# Substitutions in a minibinder against RsfS

The target was the ribosomal silencing factor RsfS from Deferribacterales.

Target sequence: MAEDTLLKDIVQFLDDKKAEHIEIYKIAEKSSLADYLVIATANSNTHANSLADFILHELKGKKIEPQGLDGYRVSKWICIDFGYILLNIMCEDERNYYNLESIWGGCTKIDASQFIEAPQKQN

The starting binder, 88 residues long: SSVLDKFSEEEKLMILAAYRVPAEGDNKDAAEYLVKRLAEKNGIDAEKVIKEVEKKLSSKEGVKKIYALFEKYGVEGKAKEYLKKVIQ

Computed backbone of the complex, before any changes:
Amino acid sequence: MAEDTLLKDIVQFLDDKKAEHIEIYKIAEKSSLADYLVIATANSNTHANSLADFILHELKGKKIEPQGLDGYRVSKWICIDFGYILLNIMCEDERNYYNLESIWGGCTKIDASQFIEAPQKQN
Amino acid sequence: SSVLDKFSEEEKLMILAAYRVPAEGDNKDAAEYLVKRLAEKNGIDAEKVIKEVEKKLSSKEGVKKIYALFEKYGVEGKAKEYLKKVIQ
């Protein structure tokens, strides 16, 4: 409920800006790395950076700052560390190269669609 | 024993998948961030982890062992396929 507000926001922002193949893995039982690993596909370096820019800007407005950020403007894989959530924005080639899904596929997968609201926000 | 034995199987597989053989260009990868973060979360010196992985990737014998581990645990992806090419 309240604990997944950040997760909901991140997934909504990714969808709003047309990220593809948004997947969420609950990895806490297998690793201390994070509670949630979020993976989304960007169609280009420019798109990946735009997704990161949008998400960072929106969350800064909510007084949420990342603990770490790597790959921004220099890589086809951007990692944004929000503590218990690790957001991974990857161009298709990088996503296929590492295939994090096959590594973490034994963990529970959360259906991202449950966090995506209709096109306009109701009052 | 290897510093890698201190990680869970999924963590070890991610660390091993994170490093390309050999990296092209001047790319800084989020993969390195994840490895460093994971090492820190487990109280392990990240530099020792990175050196161990680099050592394993520096020989065909090490690469063969990593490839076999990926096969055993069903890891997929071009990083695995790249290791197969290095072995050949």
């Amino acid at each position: 409920m309240a604990e997944d507000t950040l997760l909901k926001d991140i997934v909504q922002f990714l969808d709003d800006k047309k990220a593809e193949h948004i997947e969420i893995y609950k990895i806490a039982e297998k690793s201390s790395l994070a509670d949630y690993l979020v993976i989304a596909t960007a169609n280009s370096n420019t798109h990946a950076n735009s997704l990161a820019d949008f998400i960072l800007h929106e969350l800064k407005g909510k007084k949420i700052e990342p603990q770490g950020l790597d790959g921004y403007r220099v890589s086809k894989w951007i990692c944004i560390d929000f503590g218990y959530i690790l957001l991974n924005i990857m161009c298709e080639d990088e996503r296929n190269y590492y295939n994090l899904e096959s590594i973490w596929g034994g963990c529970t997968k959360i259906d991202a669609s449950q966090f995506i609201e209709a096109p306009q926000k109701q009052n | 024993s290897s510093v890698l034995d201190k990680f869970s199987e999924e963590e070890k597989l991610m660390i091993l998948a994170a490093y390309r053989v050999p990296a092209e260009g001047d790319n800084k990868d989020a993969a390195e961030y994840l490895v460093k973060r994971l090492a820190e979360k487990n109280g392990i010196d990240a530099e020792k982890v990175i050196k161990e992985v680099e050592k394993k990737l520096s020989s065909k014998e090490g690469v063969k062992k990593i490839y076999a581990l990926f096969e055993k645990y069903g890891v997929e992806g071009k990083a695995k396929e790249y290791l197969k090419k290095v072995i050949q």

The site on the target spanned a loop from Lys30 to Leu33, a strand surface carrying Asp70, Trp77, Cys79 and Asp81, and a helical stretch from Glu94 to Trp104. All structures and binding outcomes here were computed, and none was tested by experiment. Each mutant was built on the running best and compared with it.

## 1. R20Y and K41G

The R20Y/K41G mutant was predicted to bind about as well as the starting design, which was retained. Binder Arg20 had formed a salt bridge with target Glu94 and contacted Tyr97 and Tyr98, whereas tyrosine found no lasting partner. Gly41 gave up most of the lysine's packing against target Ser32. The binder shifted, bringing more of helix 1 onto target Ile103, which may have offset these losses.

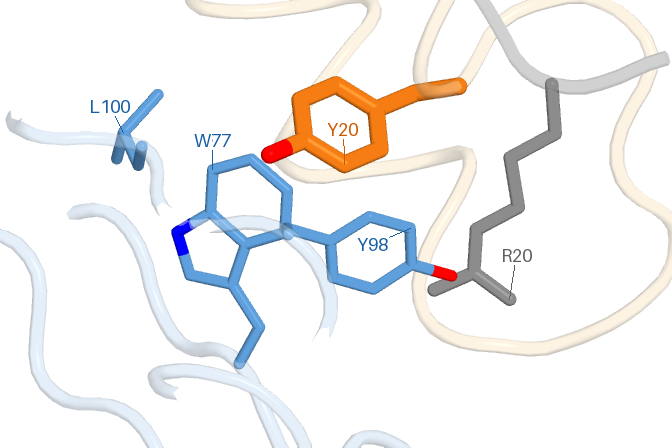
R20Y near target Trp77, Tyr98 and Leu100, with the old side chain gray, the new one orange and target residues blue. These views use one predicted model apiece and draw its polar contacts as dashes; the discussion ignores those that don't recur across predictions.

## 2. E11R and R37P

Introducing E11R and R37P sharply lowered predicted affinity, and no reliable complex emerged. In binder helix 1, Glu11 had hydrogen-bonded to target Ser31 and Ser32. In helix 2, Arg37 had paired with target Asp81 and bonded to the backbone of Leu33 and Gly83. Proline cannot do this and tends to break helices, though either substitution could have been responsible.

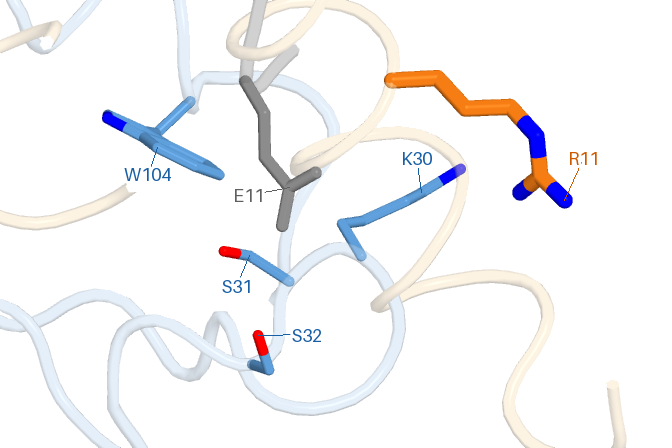
E11R beside target Lys30, Ser31 and Ser32, overlaid on the earlier pose.

## 3. E11R and Y33N

With E11R and Y33N in place, modelled binding was far worse than for the running best, and the binder's placement was uncertain. Binder Tyr33, in helix 2, had lain across the target's strands and hydrogen-bonded to Asp81. Asparagine is probably too short to cover that surface, but its effect could not be separated from the charge reversal at position 11.

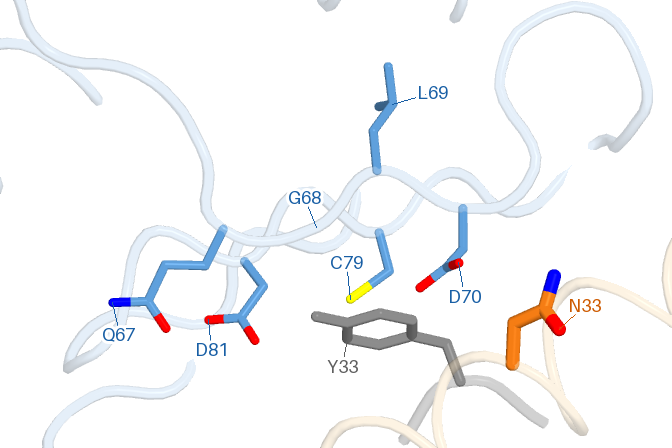
Y33N with target Gly68, Asp70, Cys79 and Asp81.

## 4. M14N and D29E

The predicted interface after M14N and D29E was less stable. Binder Met14, in helix 1, had nestled against target Leu33, Ile103 and Trp104, while the polar asparagine reached only Trp104. Loop residue 29 traded its hydrogen bond to target Tyr98 for one to the Gly71 backbone and approached Asp70. Both reduced hydrophobic contact and repulsion between acids may have mattered.

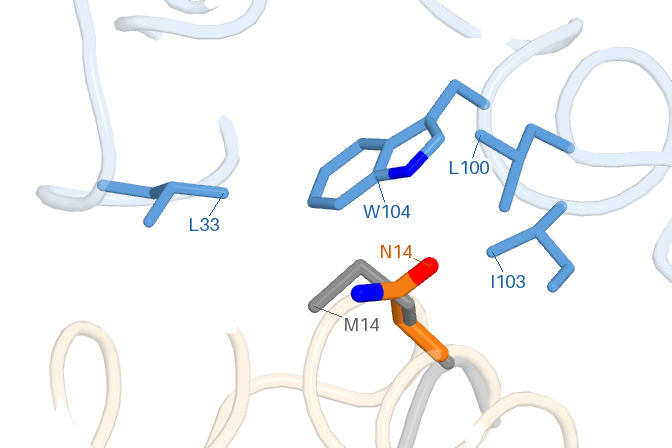
M14N among target Leu33, Leu100, Ile103 and Trp104.

## 5. R37F and K78I

The binder was modified through R37F and K78I, and its computed affinity fell steeply, leaving no trustworthy pose. Phenylalanine offers neither the charge nor the hydrogen bonds of binder Arg37. Binder Lys78, in helix 5, had bonded to target Asn96 and Tyr97 through its backbone, which isoleucine could in principle still do, so losing the arginine seemed the likelier cause.

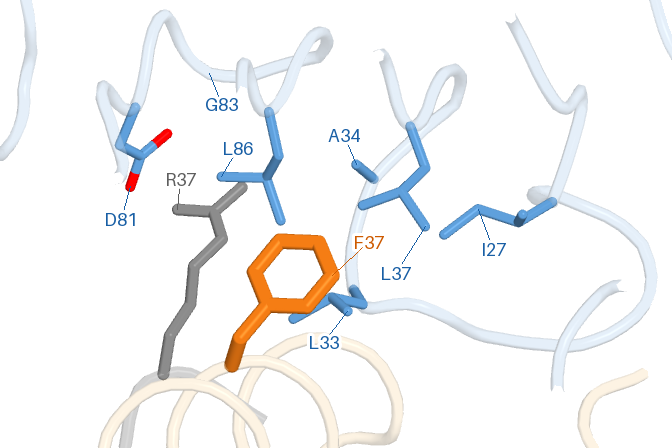
R37F near target Leu33, Asp81, Gly83 and Leu86, overlaid on the earlier pose.

## 6. L13Y and N27V

The L13Y/N27V mutant was expected to bind about as well as the running best and was not kept. Binder Tyr13 rested against target Ile103, as leucine had. Val27 gave a previously unengaged loop position contact with target Trp77, Glu94 and Tyr98. The contacts did not explain why this brought no net gain.

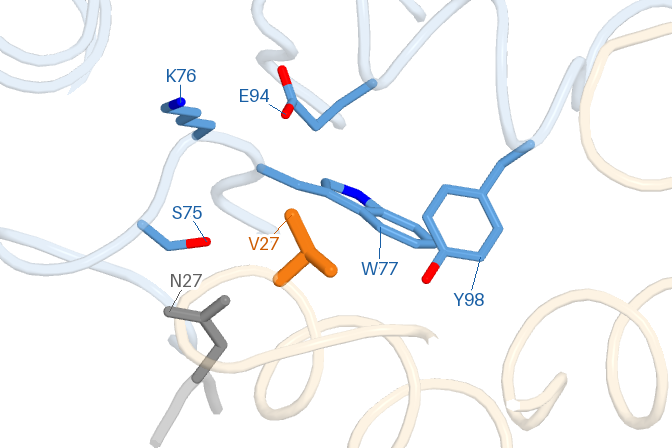
N27V beside target Trp77, Glu94 and Tyr98.

## 7. E11L and A31F

Introducing E11L and A31F lowered predicted affinity. Binder Leu11 could not keep the glutamate's hydrogen bonds to target Ser31 and Ser32, and binder Ser8 and Glu10 let go of target Lys30. In the binder loop, the bulkier Phe31 retained target Trp77 but lost Tyr98. A looser hold on the target's loop plausibly contributed.

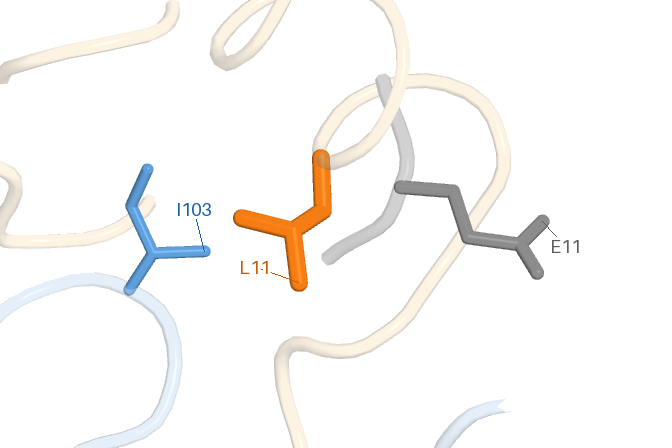
E11L with target Ile103.

## 8. E11D and L13K

With E11D and L13K, the modelled binder engaged the target less well than the running best did. Binder Asp11 still hydrogen-bonded to target Ser31 and Ser32, but Lys13 only grazed target Ile103, a nonpolar side chain probably better matched by leucine. Binder Glu10 also lost its salt bridge to target Lys30 and its packing against Trp104.

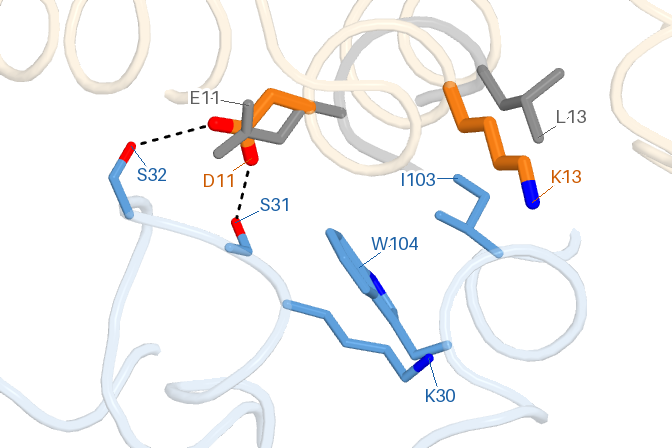
E11D and L13K near target Ser31, Ser32 and Ile103.

## 9. A30E and R37N

After A30E and R37N, the interface was predicted to be far less stable, and no dependable arrangement was found. Glutamate put a charge where binder Ala30 had touched target Trp77 and Cys79, while Asn37 lacked the charge to pair with target Asp81. Every mutant replacing Arg37 had now fared very badly, though always alongside another substitution.

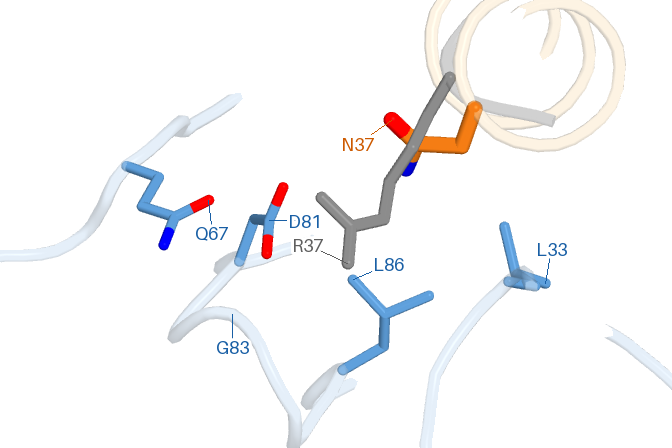
R37N near target Leu33, Asp81 and Gly83, overlaid on the earlier pose.

## 10. N42P and Y82F

When the binder received N42P and Y82F, its computed affinity fell. Pro42 removed a hydrogen bond from helix 2 to target Ser32, and binder Met14 came away from target Leu33 and Ile103. Position 82, in helix 5, only brushed target Tyr97 with either ring, making the proline the more probable cause.

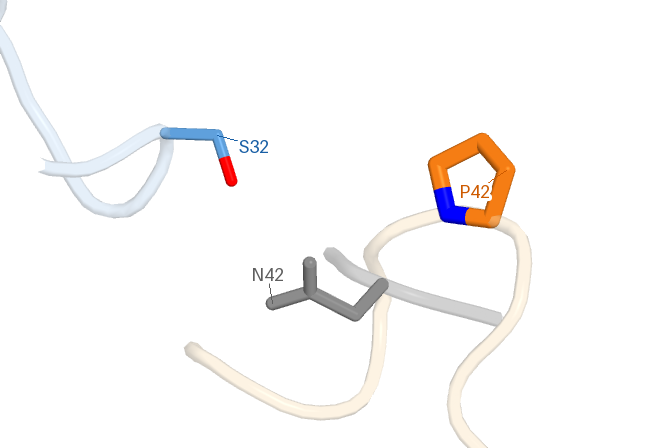
N42P beside target Ser32.

## 11. R20G and A30F

The R20G/A30F mutant was predicted to bind worse. Binder Gly20 lost the arginine's contacts with target Glu94, Tyr97 and Tyr98. Phe30 met target Trp77 and Cys79 as alanine had, but binder Ala31 and Leu34 lost the former and Tyr33 the latter. The large ring may have crowded its neighbors off the strands.

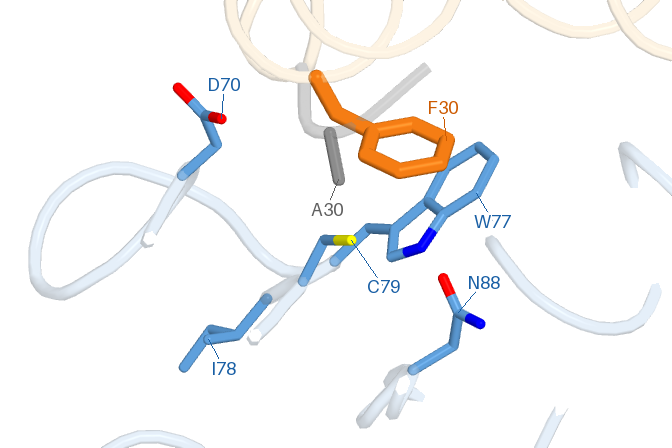
A30F with target Asp70, Trp77 and Cys79.

## 12. N27S and K78E

Introducing N27S and K78E raised predicted affinity, and both were carried forward. Where binder Asn27 had lacked a stable partner, serine sat against target Trp77 and hydrogen-bonded to Glu94. Binder Glu78 preserved the backbone bonds to target Asn96 and Tyr97 despite the reversed charge. The new hydroxyl-to-carboxylate bond was a plausible source of the gain, although neither substitution was tested alone.

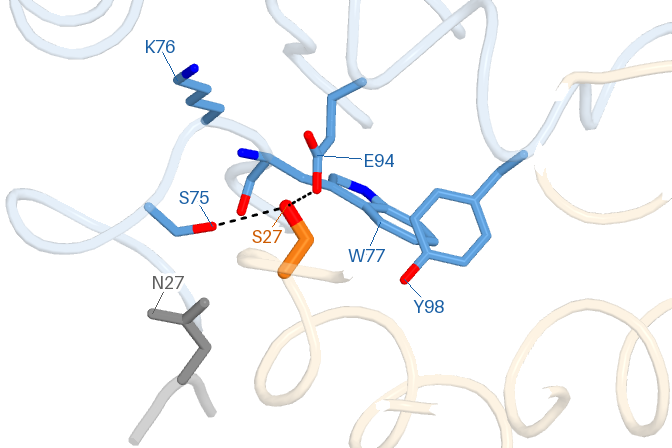
N27S beside target Trp77, Glu94 and Tyr98.

## 13. D26N and V75L

With D26N and V75L in place, predicted engagement was poorer than for the new running best. Binder loop residue 26 lost only glancing contacts. Leu75 reached target Ser102 as well as Ile103, but neighboring binder Glu76 left Ser102 and moved its backbone bond to target Asn99. The larger side chain may have displaced this loop, but the contacts gave no clear reason for the decline.

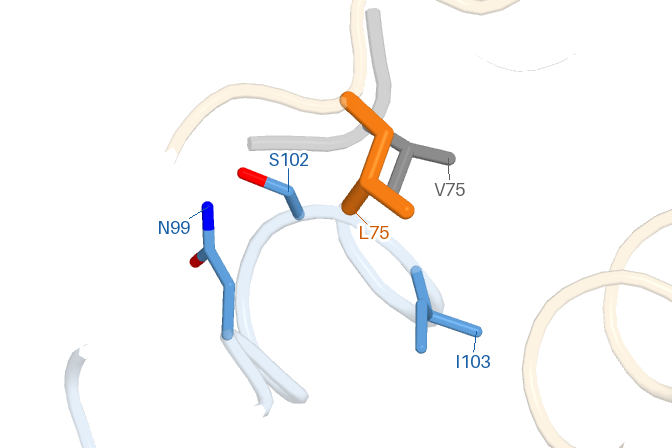
V75L near target Asn99, Ser102 and Ile103.

## 14. D29L and E76D

The modelled interface after D29L and E76D was more stable, and this mutant became the running best. In its parent, binder Asp29 had sat against target Asp70. Leucine touched Gly71 instead, presumably relieving the repulsion. Binder residue 76 switched its backbone bond from target Ser102 to Asn99.

The pose also moved: binder Glu9 took up target Ser31 and Ser32, while binder Ser8 and Glu10 released target Lys30. Any of these changes could have contributed.

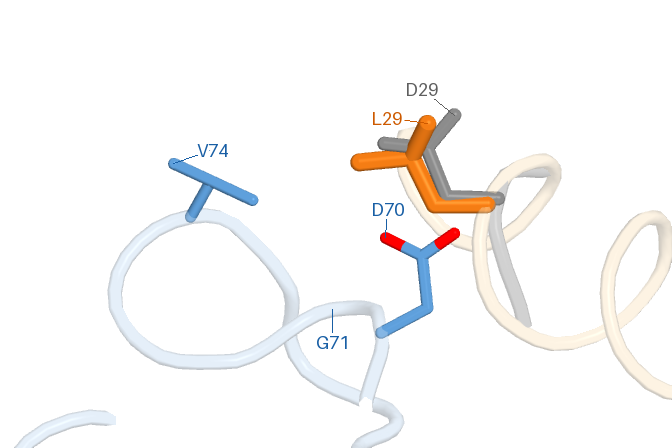
D29L beside target Asp70, Gly71 and Val74.

## 15. E11D and L29D

The binder was altered by E11D and L29D, and its expected affinity dropped. Binder Glu11 had been idle in the shifted pose; Asp11 now bonded to target Ser31 and Ser32 in place of binder Glu9. Asp29 again lay against target Asp70, consistent with an acid being unfavorable there, although helix 1 had rearranged too.

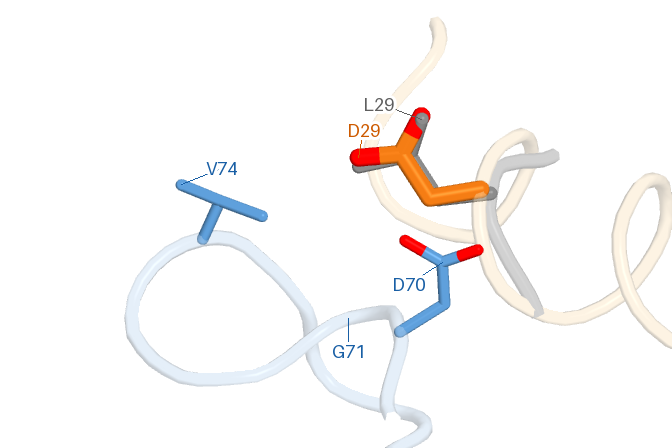
L29D beside target Asp70, Gly71 and Val74.

## 16. V21I and D26K

The V21I/D26K mutant was computed to bind less well. Binder loop residue 21 had no persistent target contact before or after. Lys26 lost the aspartate's packing and backbone hydrogen bond with target Ser75, and binder Glu9 detached from target Ser31 and Ser32. Those lost polar contacts may account for the result.

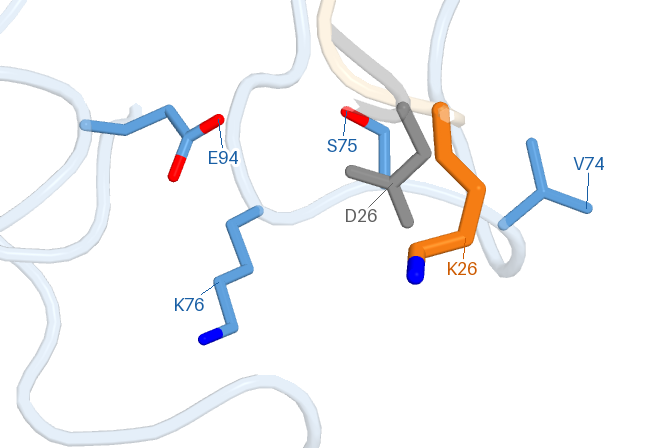
D26K near target Val74, Ser75, Lys76 and Glu94.

## 17. A30Q and D76K

Introducing A30Q and D76K increased predicted affinity, and both joined the running best. Binder Gln30 kept the alanine's contact with target Trp77, reached Tyr98 and hydrogen-bonded to Ser75. A flexible, neutral amide may suit this partly aromatic, partly polar surface.

Binder Lys76 lay along target Asn99 and Ser102, returning its backbone bond to Ser102. Binder Lys28 also gained a salt bridge with target Asp70. With both loops changing, neither substitution could take sole credit.

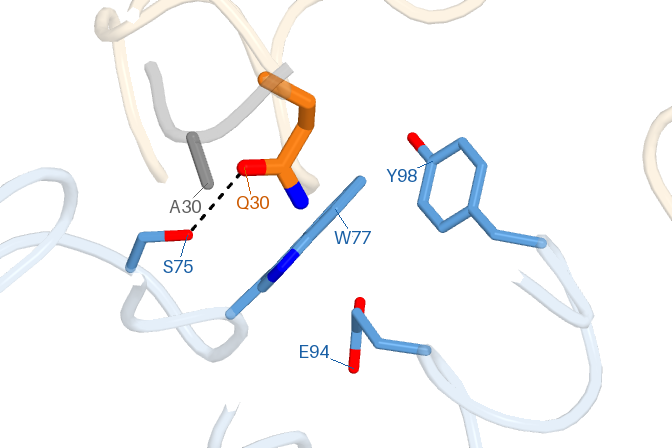
A30Q among target Ser75, Trp77 and Tyr98.

## 18. D26K and L29D

With D26K and L29D in place, modelled engagement was far worse than for the running best. Binder residue 26 left the fringe of target Val74 and Ser75 to form salt bridges with Asp93 and Glu94. Binder Asp29 skimmed target Asp70, where leucine had made no sustained contact. The pose shifted and binder Glu9 lost target Ser31 and Ser32, so the new salt bridges apparently came at the expense of the wider fit.

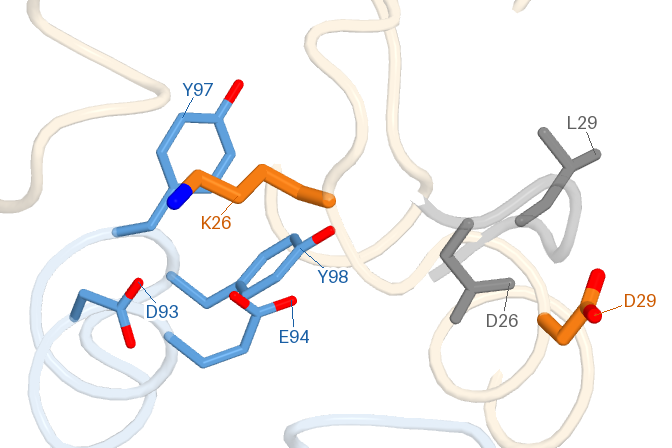
D26K and L29D with target Asp93, Glu94, Tyr97 and Tyr98.

## 19. L16F and V21I

The interface after L16F and V21I was predicted to be much less stable. In binder helix 1, Leu16 had touched target Ile103, and phenylalanine added Leu33 and Trp104. Residue 21 lost a faint contact with target Tyr98. Meanwhile, binder Lys12 left target Ile103, and binder Lys28 lost its salt bridge to target Asp70. The ring may have disturbed the fit, though the contacts did not fully explain so large a drop.

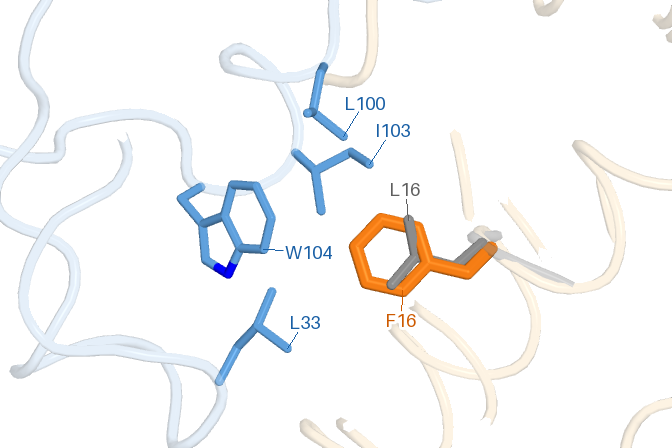
L16F among target Leu33, Leu100, Ile103 and Trp104.

## The final design

Mutant 17 was the overall best, with far better predicted binding than the start. It carried N27S, D29L, A30Q, E76K (by way of aspartate) and K78E.

Final sequence: SSVLDKFSEEEKLMILAAYRVPAEGDSKLQAEYLVKRLAEKNGIDAEKVIKEVEKKLSSKEGVKKIYALFEKYGVKGEAKEYLKKVIQ

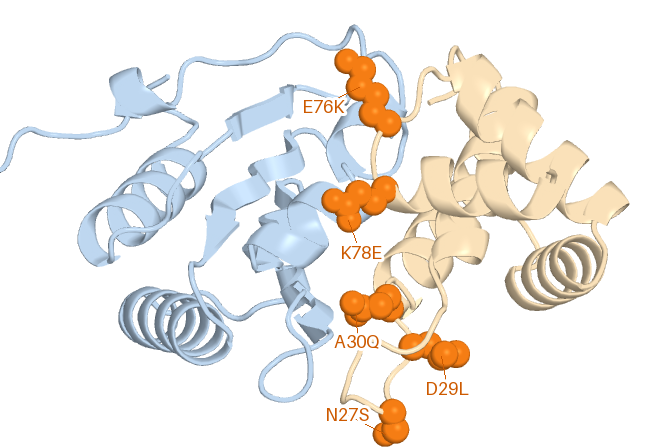
The final complex, with the target pale blue, the binder pale orange and side chains that differ from the start as orange spheres.

## What this target wants from a binder

The predictions favored keeping helix 2 intact. Binder Arg37 supplied a long cation for target Asp81 and nearby backbone, Tyr33 a ring and hydroxyl for the strands, and Leu34 and Leu38 nonpolar packing around target Leu33. Binder Asn42 and an acid in helix 1, finally Glu9, hydrogen-bonded to the target's serine-bearing loop. Aliphatic binder residues Ile15, Leu16 and Val75 covered target Ile103, while the backbone at binder positions 78 and 79 held target Asn96 and Tyr97.

The favored binder loops had a small hydrogen-bond donor at 27, lysine at 28 facing target Asp70, an uncharged residue at 29, glutamine at 30 and lysine at 76. Because substitutions came in pairs, these individual preferences remained inferences.

The predictions disfavored mutants with proline in helix 2, replacements of Tyr33 or Arg37, an acid at 29, lysine at 26, or phenylalanine at 16, 30 or 31. Extra local contacts were no guarantee of stronger predicted binding, especially when others were lost elsewhere.